The surface this nanobody covers on its target, a zinc-ribbon domain-containing protein from Thiotrichales, has two parts: a proline-bearing loop near the N-terminus, and a group of helices where hydrophobic side chains lie among charged ones.

Target sequence: MQATSSSIKLAMPPCRSCNTERSNEQARFCSNCGASLETRSTYEEIINKDISVLSLTKDRISSIKNNSKIRNIKDILHDLSHKELRSIPQVGEYWAKRIFNLAEEYIS

Starting binder: EVQLVESGGGLVQAGGSLRLSCAASGSISTILYMGWYRQAPGKQRVVVASISLGGRTAYSNSVKGRFTISRDNAKNTVYLQMNSLKPEDTAVYYCWLFNLDLESYWGQGTQVTVSS

In silico complex, binder last:
């Protein structure tokens, strides 16, 4: 038996403070607790930031750009296995995890 | 196409425990958030718990301290450990995810029934 999911396109996650579902895709404030909500365009802007926004040295940033196709936050987060990151000189498992975590923290 | 498969629901007596599982397949985009919603008969679907890619969790007040969400990023699987179950926890529980492409997907749901 093939398992299926119904694809209801809800563009944005629920409120991080109280878990209340957004009233619509453009809601800027939670209808329950009033907390500020990221819009879709704000999320798109954040994930497309250049990796230079991360707390890494200029040398590390240059090495990443010179030795990979990684340019923005989204590129790092797509590299779940850390295969692309670990291919960069002087980036082993520790640094691949650390760089990935910096990108995850930046979008949270 | 993303597919979500829930399991672990059933009938349990008040005070008991259940563990729900949900595996996502077919998705190639990084899953930023996974979580659980529930819908009791005649009620709106509401968020129960969520967990981020980095492991940060959030819970609705009604389940805080009793339910624990966790995820296995390698398996694209989310779990909900439900302890100290109450009749008011009776609902269809839906797995949910939000990915790096800003898309949301829902599972078909699994019934949880808590008898007094």

Numbering runs sequentially along each chain, without an antibody scheme. At the outset, the binder's CDR3 reaches both the target's loop, around Pro13, and its helices, around Tyr43 and Leu77, with CDR1, CDR2 and the framework adding contacts. Every structure and every change in binding here is computed rather than measured.

## Round 1: positions 54 and 105

How do p.Gly54Ser and p.Tyr105Leu alter the way the binder recognises the target? Prediction: recognition is essentially unchanged.

In CDR2, serine hydrogen-bonds to target Glu104, which glycine only grazed. In CDR3, leucine rests on target Ser6, where tyrosine rested on Ser7. The extra bond brings no evident net gain, and the starting design remains the current lead.

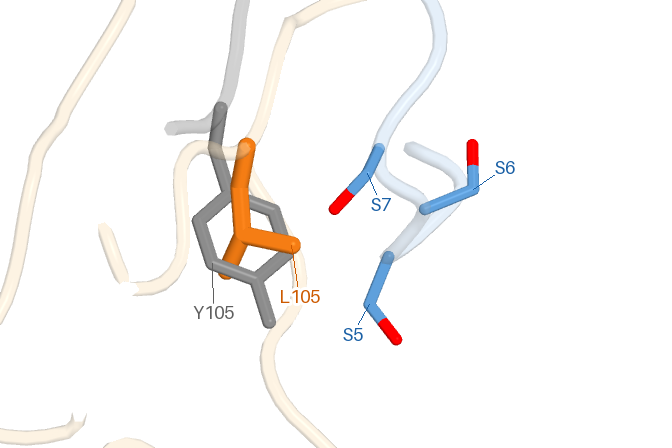
The p.Tyr105Leu edit beside target Ser5, Ser6 and Ser7, with the old side chain gray, the new one orange and target residues blue. Dashes in these pictures mark polar contacts in a single prediction; a bond that most other predictions lack is treated as absent in the text.

## Round 2: positions 50 and 54

Is the variant with p.Ser50Glu and p.Gly54Asn an improvement over the current lead? Prediction: yes, an improvement.

Both sit in CDR2. Serine barely reached target Asn19, whereas glutamate forms a salt bridge with target Arg16. Asparagine both hydrogen-bonds to and packs against target Glu104. The binder shifts, bringing its Tyr33 onto target Tyr43. Charge pairing plausibly helps, though neither edit is tested alone. Both are kept.

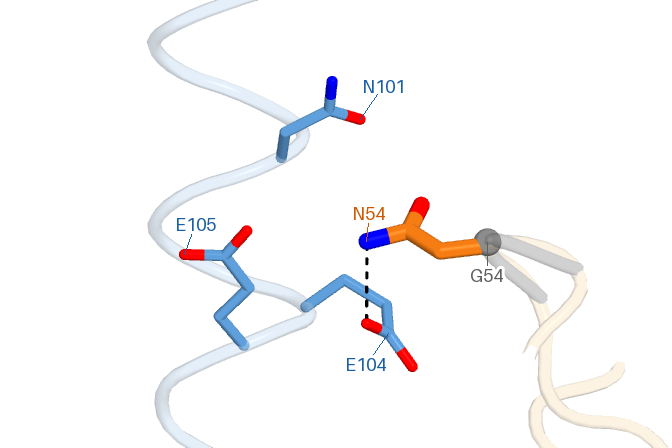
The p.Gly54Asn edit near target Asn101, Glu104 and Glu105, with the old binder laid onto the new pose.

## Round 3: position 104

True or false: p.Ser104Glu would favor binding. Prediction: false; it would strongly disfavor binding.

This CDR3 serine lies against target Ala11. Glutamate meets target Met12 instead, the binder moves, and its Arg45 loses a salt bridge with target Glu21. A longer side chain probably fits poorly so close to the target's loop. Serine stays.

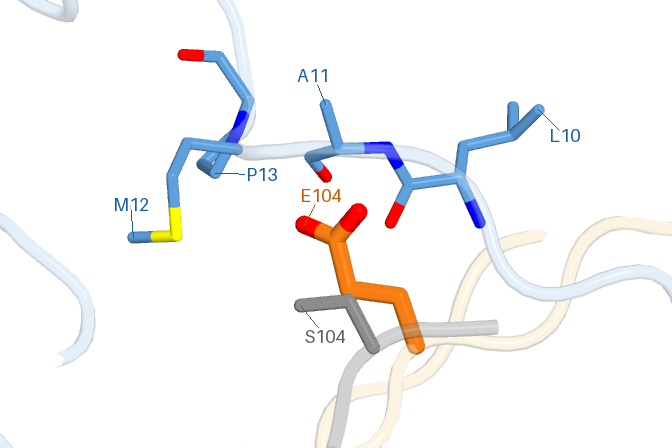
The p.Ser104Glu edit beside target Leu10, Ala11, Met12 and Pro13.

## Round 4: positions 53 and 98

Do p.Leu53Ile and p.Phe98Ile disrupt association with the target? Prediction: no, association is promoted.

Position 53, in CDR2, moves from target Leu80 and Phe100 to Glu104 and Ile107. Position 98, in CDR3, keeps target Tyr43 but leaves Met12. The binder resettles, its Ser52 now hydrogen-bonding to target Ser108 while its Asn54 loses the bond to Glu104. The compact, branched side chains may allow a better seating. Both join the current lead.

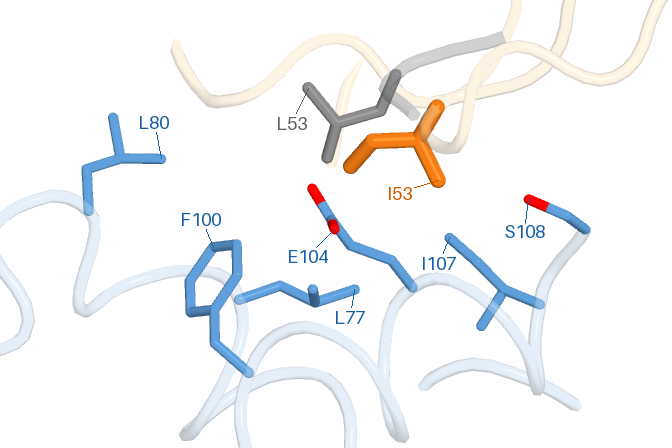
The p.Leu53Ile edit among target Leu80, Phe100, Glu104 and Ile107.

## Round 5: positions 32 and 56

Would you expect p.Leu32Met and p.Arg56Ile to loosen the binder's hold? Prediction: yes, it loosens greatly.

Methionine in CDR1 packs on target Ile107 as leucine did, and isoleucine in CDR2 only brushes target Ser108, as arginine did. Elsewhere, framework contacts with target Arg16 and Asn19 disappear. The edited residues' own contacts do not explain so large a drop. Neither edit is kept.

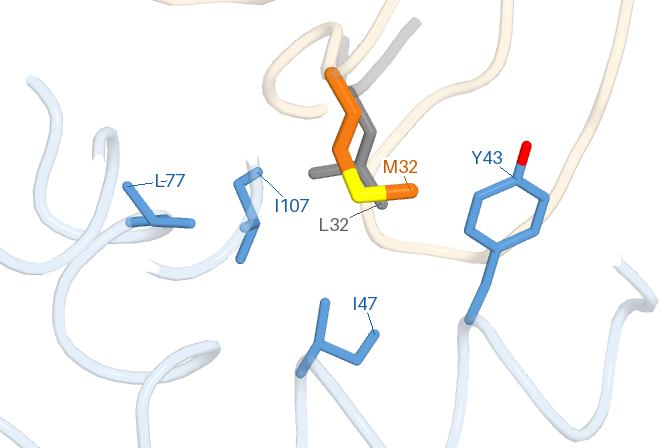
The p.Leu32Met edit near target Tyr43, Ile47, Leu77 and Ile107.

## Round 6: positions 30 and 104

How do p.Thr30Leu and p.Ser104Tyr alter recognition? Prediction: recognition worsens sharply.

Binder Thr30, in CDR1, hydrogen-bonds to the backbone of target Leu77, and binder Ser104 now does the same with Ala11. Leucine packs on target Leu77 and Leu80, and tyrosine on Met12 and Tyr43, but both bonds vanish. Added bulk seems a poor substitute for well-placed hydroxyls, and the pair is dropped.

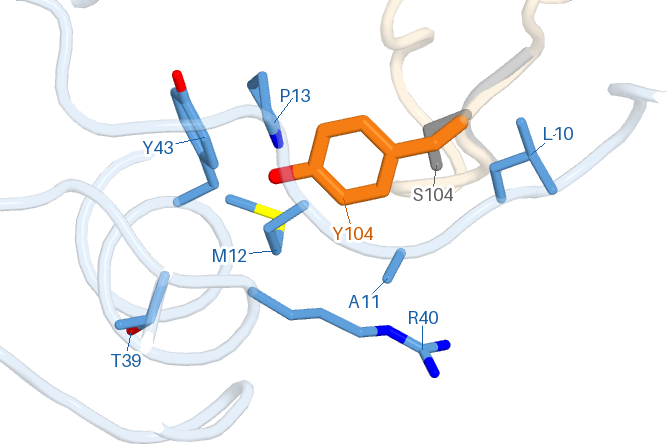
The p.Ser104Tyr edit near target Ala11, Met12 and Tyr43.

## Round 7: position 33

Is p.Tyr33Arg an improvement over the current lead? Prediction: yes, it is expected to bind better.

This CDR1 tyrosine packs on target Tyr43 and hydrogen-bonds to the backbone of Ile107. Arginine instead hydrogen-bonds to Tyr43 and forms a salt bridge with target Glu38. These polar contacts apparently outweigh its closeness to the like-charged target Arg16. The edit is carried forward.

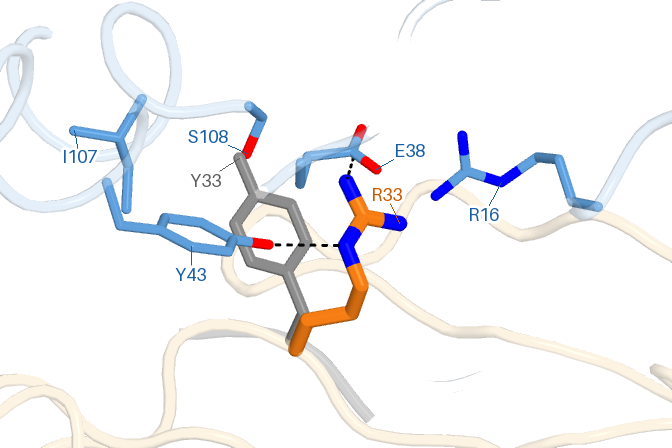
The p.Tyr33Arg edit among target Arg16, Glu38, Tyr43 and Ile107.

## Round 8: positions 32 and 54

True or false: p.Leu32Tyr with p.Asn54Arg would favor binding. Prediction: false; the pair would disfavor binding.

Tyrosine adds target Ile47 to leucine's contacts with Tyr43 and Ile107. Arginine trades asparagine's hydrogen bond to target Ser108 for salt bridges with Glu104 and Glu105. However, binder Thr30 loses its backbone bond, and binder Leu100 leaves target Ile47 and Lys74. The new contacts may displace more valuable ones. The current lead stands.

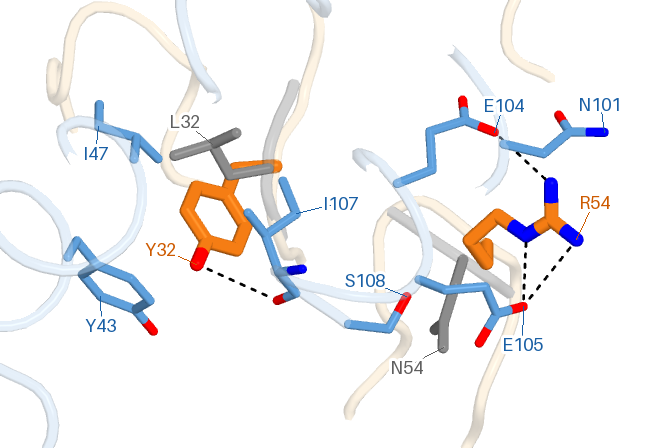
The p.Asn54Arg and p.Leu32Tyr edits near target Tyr43, Ile47, Glu104, Glu105 and Ile107.

## Round 9: position 99

Does p.Asn99Asp disrupt association? Prediction: no, association is essentially unaffected.

Neither side chain at this CDR3 position keeps steady contact with the target, so the new charge presumably has little to act on. Asparagine stays.

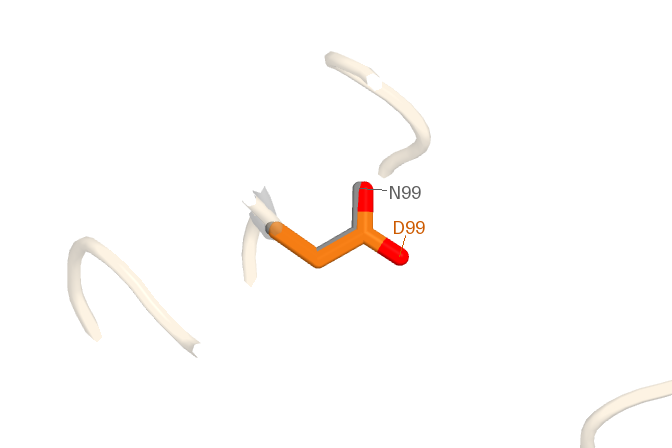
The p.Asn99Asp edit, with no target residue close enough to draw.

## Round 10: position 102

Would you expect p.Leu102Tyr to loosen the hold? Prediction: yes, it loosens.

This CDR3 leucine packs on target Arg40, Tyr43, Glu44 and Ile47. Tyrosine keeps the main-chain bond to Arg40 but turns toward Met12, Glu38 and Thr39, abandoning Glu44 and Ile47. Binder Thr30 and Arg33 also lose their bonds to target Leu77 and Tyr43. Leucine seems to fit this helix better and is retained.

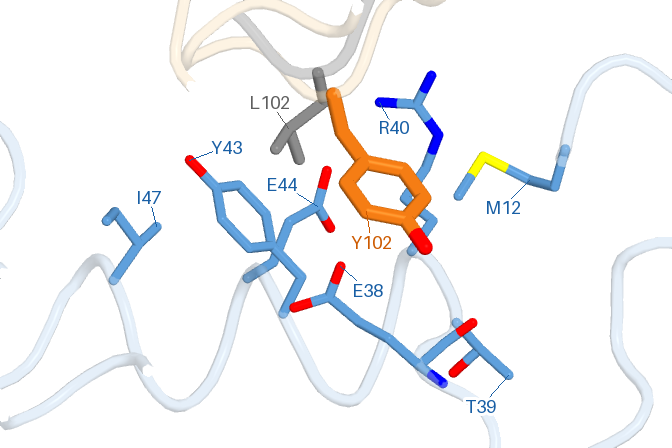
The p.Leu102Tyr edit among target Met12, Glu38, Arg40, Tyr43, Glu44 and Ile47.

## Round 11: positions 30 and 32

How do p.Thr30Ser and p.Leu32Phe alter recognition? Prediction: recognition worsens.

Serine keeps a hydroxyl but loses threonine's bond to target Leu77 and its packing on Leu80. Phenylalanine reaches further than leucine, onto target Ile46 and Ile47. As in round 8, a ring at position 32 coincides with binder Leu100 leaving Ile47, which suggests competition for space. Both edits are discarded.

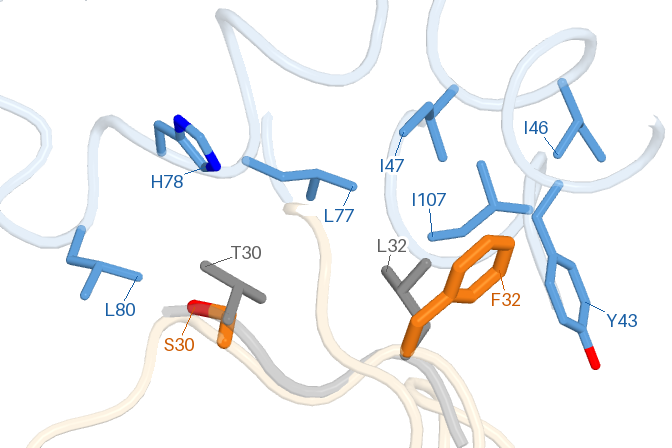
The p.Leu32Phe and p.Thr30Ser edits near target Tyr43, Ile47, Leu77 and Leu80.

## Round 12: position 101

Is p.Asp101Asn an improvement over the current lead? Prediction: no, it is on par.

This CDR3 aspartate only skims target Lys74 and His78, and asparagine skims His78 alone. The charge appears to contribute little at the rim of the interface. Aspartate stays.

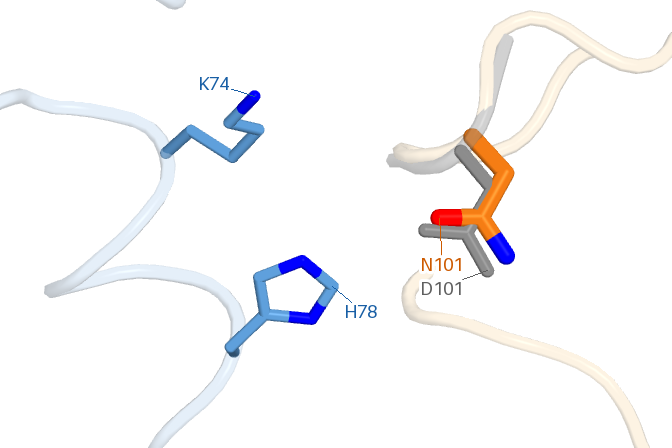
The p.Asp101Asn edit near target Lys74 and His78.

## Round 13: positions 100 and 101

True or false: p.Leu100Glu with p.Asp101Ile would favor binding. Prediction: false; binding would suffer.

Binder Leu100 nestles among target Ile47, Lys74, Leu77 and His78. Glutamate gains a hydrogen bond to His78 but gives up Ile47 and Lys74, while isoleucine at 101 remains peripheral. Placing a charge in a largely hydrophobic site is the likelier cause. Neither edit is adopted.

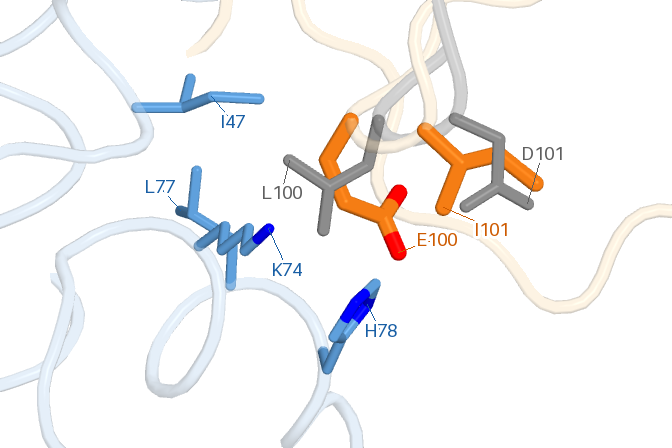
The p.Leu100Glu and p.Asp101Ile edits beside target Ile47, Lys74, Leu77 and His78.

## Round 14: positions 33 and 105

Do p.Arg33Asp and p.Tyr105Leu disrupt association? Prediction: no, association is promoted.

Aspartate gives up the salt bridge with target Glu38, but it still hydrogen-bonds to Tyr43, packs against it, and removes a positive charge near target Arg16. Binder Ser52 regains its bond to target Ser108. Leucine at 105 just grazes target Leu10, where tyrosine had no steady contact, so position 33 is the more plausible source, though it is not isolated. Both edits are kept.

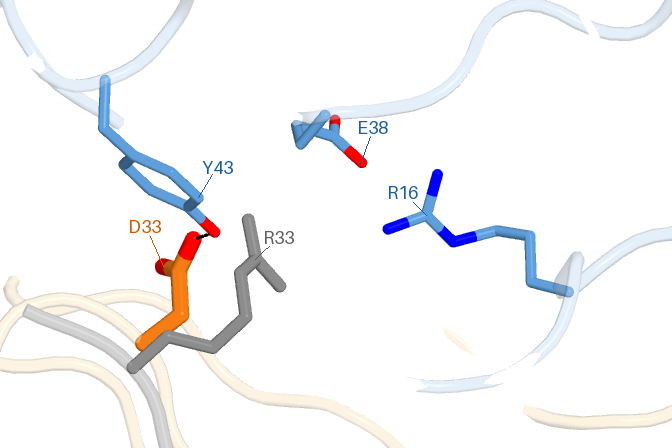
The p.Arg33Asp edit among target Arg16, Glu38 and Tyr43.

## Round 15: positions 56 and 102

Would you expect p.Arg56Gln and p.Leu102Gln to loosen the hold? Prediction: yes, it loosens greatly.

In the current lead, binder Arg56 hydrogen-bonds to the backbone of target Ser108, and binder Leu102 packs on target Tyr43 and Glu44. The variant yields no reliable pose, so its contacts are unknown. Losing leucine's hydrophobic fit may contribute. Both edits are dropped.

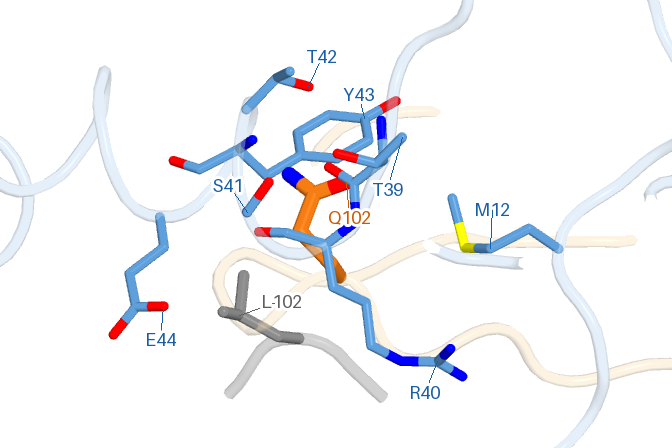
The p.Leu102Gln edit near target Arg40, Tyr43 and Glu44, with the variant laid onto the earlier design's pose.

## Round 16: positions 52 and 100

How do p.Ser52Gln and p.Leu100Tyr alter recognition? Prediction: recognition becomes far worse.

Binder Ser52, in CDR2, sits against target Ser108, and binder Leu100 occupies the site between Ile47 and Leu77. Both replacements are larger, so crowding is possible, but the variant's placement is too uncertain to tell. The current lead is unchanged.

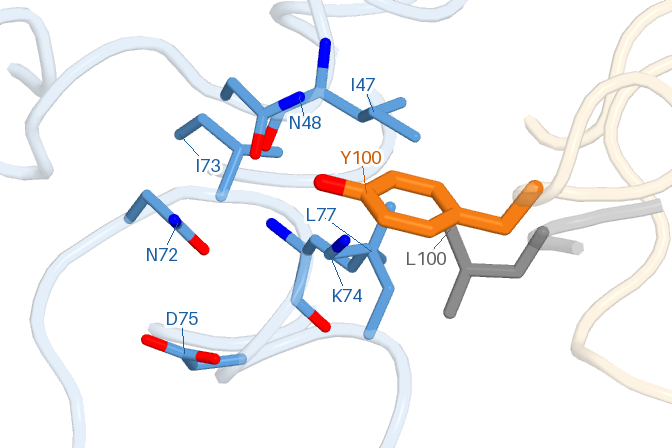
The p.Leu100Tyr edit near target Ile47, Lys74 and Leu77, with the variant laid onto the earlier design's pose.

## Round 17: positions 32 and 56

Is the variant with p.Leu32Met and p.Arg56Asn an improvement? Prediction: no, it is a step backward.

Methionine extends leucine's packing from target Tyr43 to Ile47 and Ile107, while the shorter asparagine loses arginine's bond to target Ser108. That loss may matter, but round 5 also declined without such a bond at stake, and methionine features in both. Neither edit is kept.

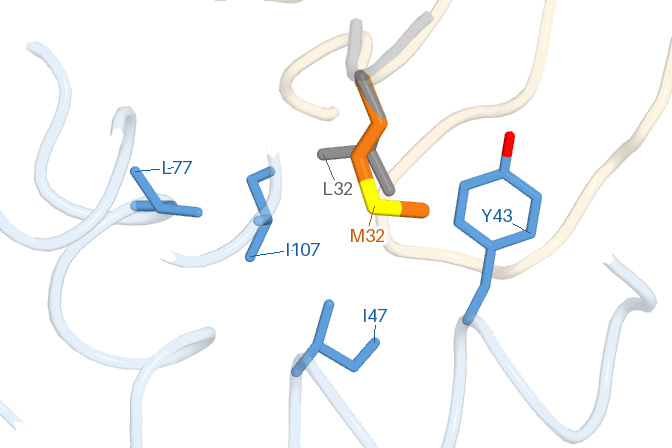
The p.Leu32Met edit among target Tyr43, Ile47, Leu77 and Ile107.

## Round 18: positions 30 and 96

True or false: p.Thr30Gln with p.Trp96Met would favor binding. Prediction: false; it would strongly disfavor binding.

Glutamine loses threonine's bond to target Leu77, and methionine in CDR3 loses tryptophan's packing on target Pro13. The binder shifts, and its framework Tyr37 leaves Pro13 and Pro14. Aromatic rings pack well against proline, so two separate anchors are probably weakened at once. The pair is discarded.

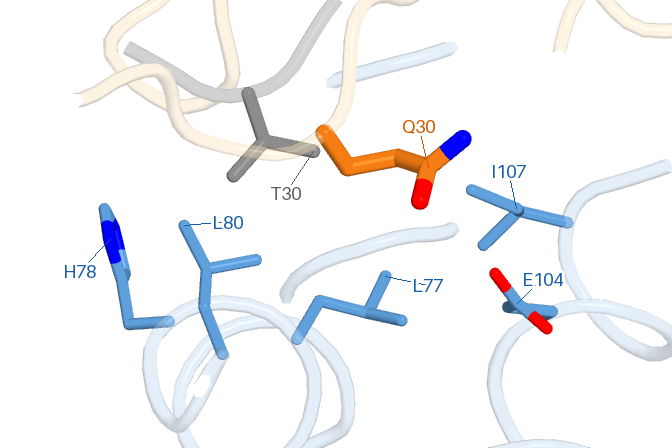
The p.Thr30Gln edit near target Leu77, Leu80 and Glu104.

## What this target asks of a binder

The best design is the one from round 14, with a confidently modelled interface and far better predicted binding than the start. It carries p.Tyr33Asp, p.Ser50Glu, p.Leu53Ile, p.Gly54Asn, p.Phe98Ile and p.Tyr105Leu.

Final binder: EVQLVESGGGLVQAGGSLRLSCAASGSISTILDMGWYRQAPGKQRVVVAEISINGRTAYSNSVKGRFTISRDNAKNTVYLQMNSLKPEDTAVYYCWLINLDLESLWGQGTQVTVSS

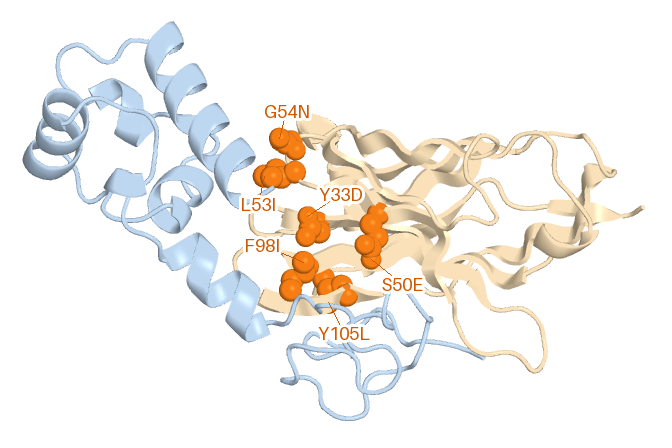
The final complex, with the target pale blue, the binder pale orange and side chains that differ from the start as orange spheres.

On the target's helices, the predictions favor medium-sized aliphatic side chains: binder Leu32, Ile98 and Leu102 around target Tyr43, binder Leu100 between Ile47 and Leu77, and binder Ile53 on Ile107. On the target's loop, they favor the rings of binder Tyr37, Trp96 and Trp106 against the prolines, and binder Glu50 opposite Arg16.

They also favor small hydrogen-bonding residues: binder Thr30 and Ser104 at the backbone of target Leu77 and Ala11, binder Asp33 at Tyr43, and binder Ser52 and Asn54 at Ser108, which binder Arg56 also reaches. Binder positions 99 and 101 tolerate conservative swaps.

The changes to avoid are bulk at binder position 104, rings at 32, 100 or 102, polar replacements for Leu100 or Leu102, and the loss of Thr30. Much of this evidence comes from paired edits, but it repeatedly suggests that a new contact is worth little when it displaces an established one.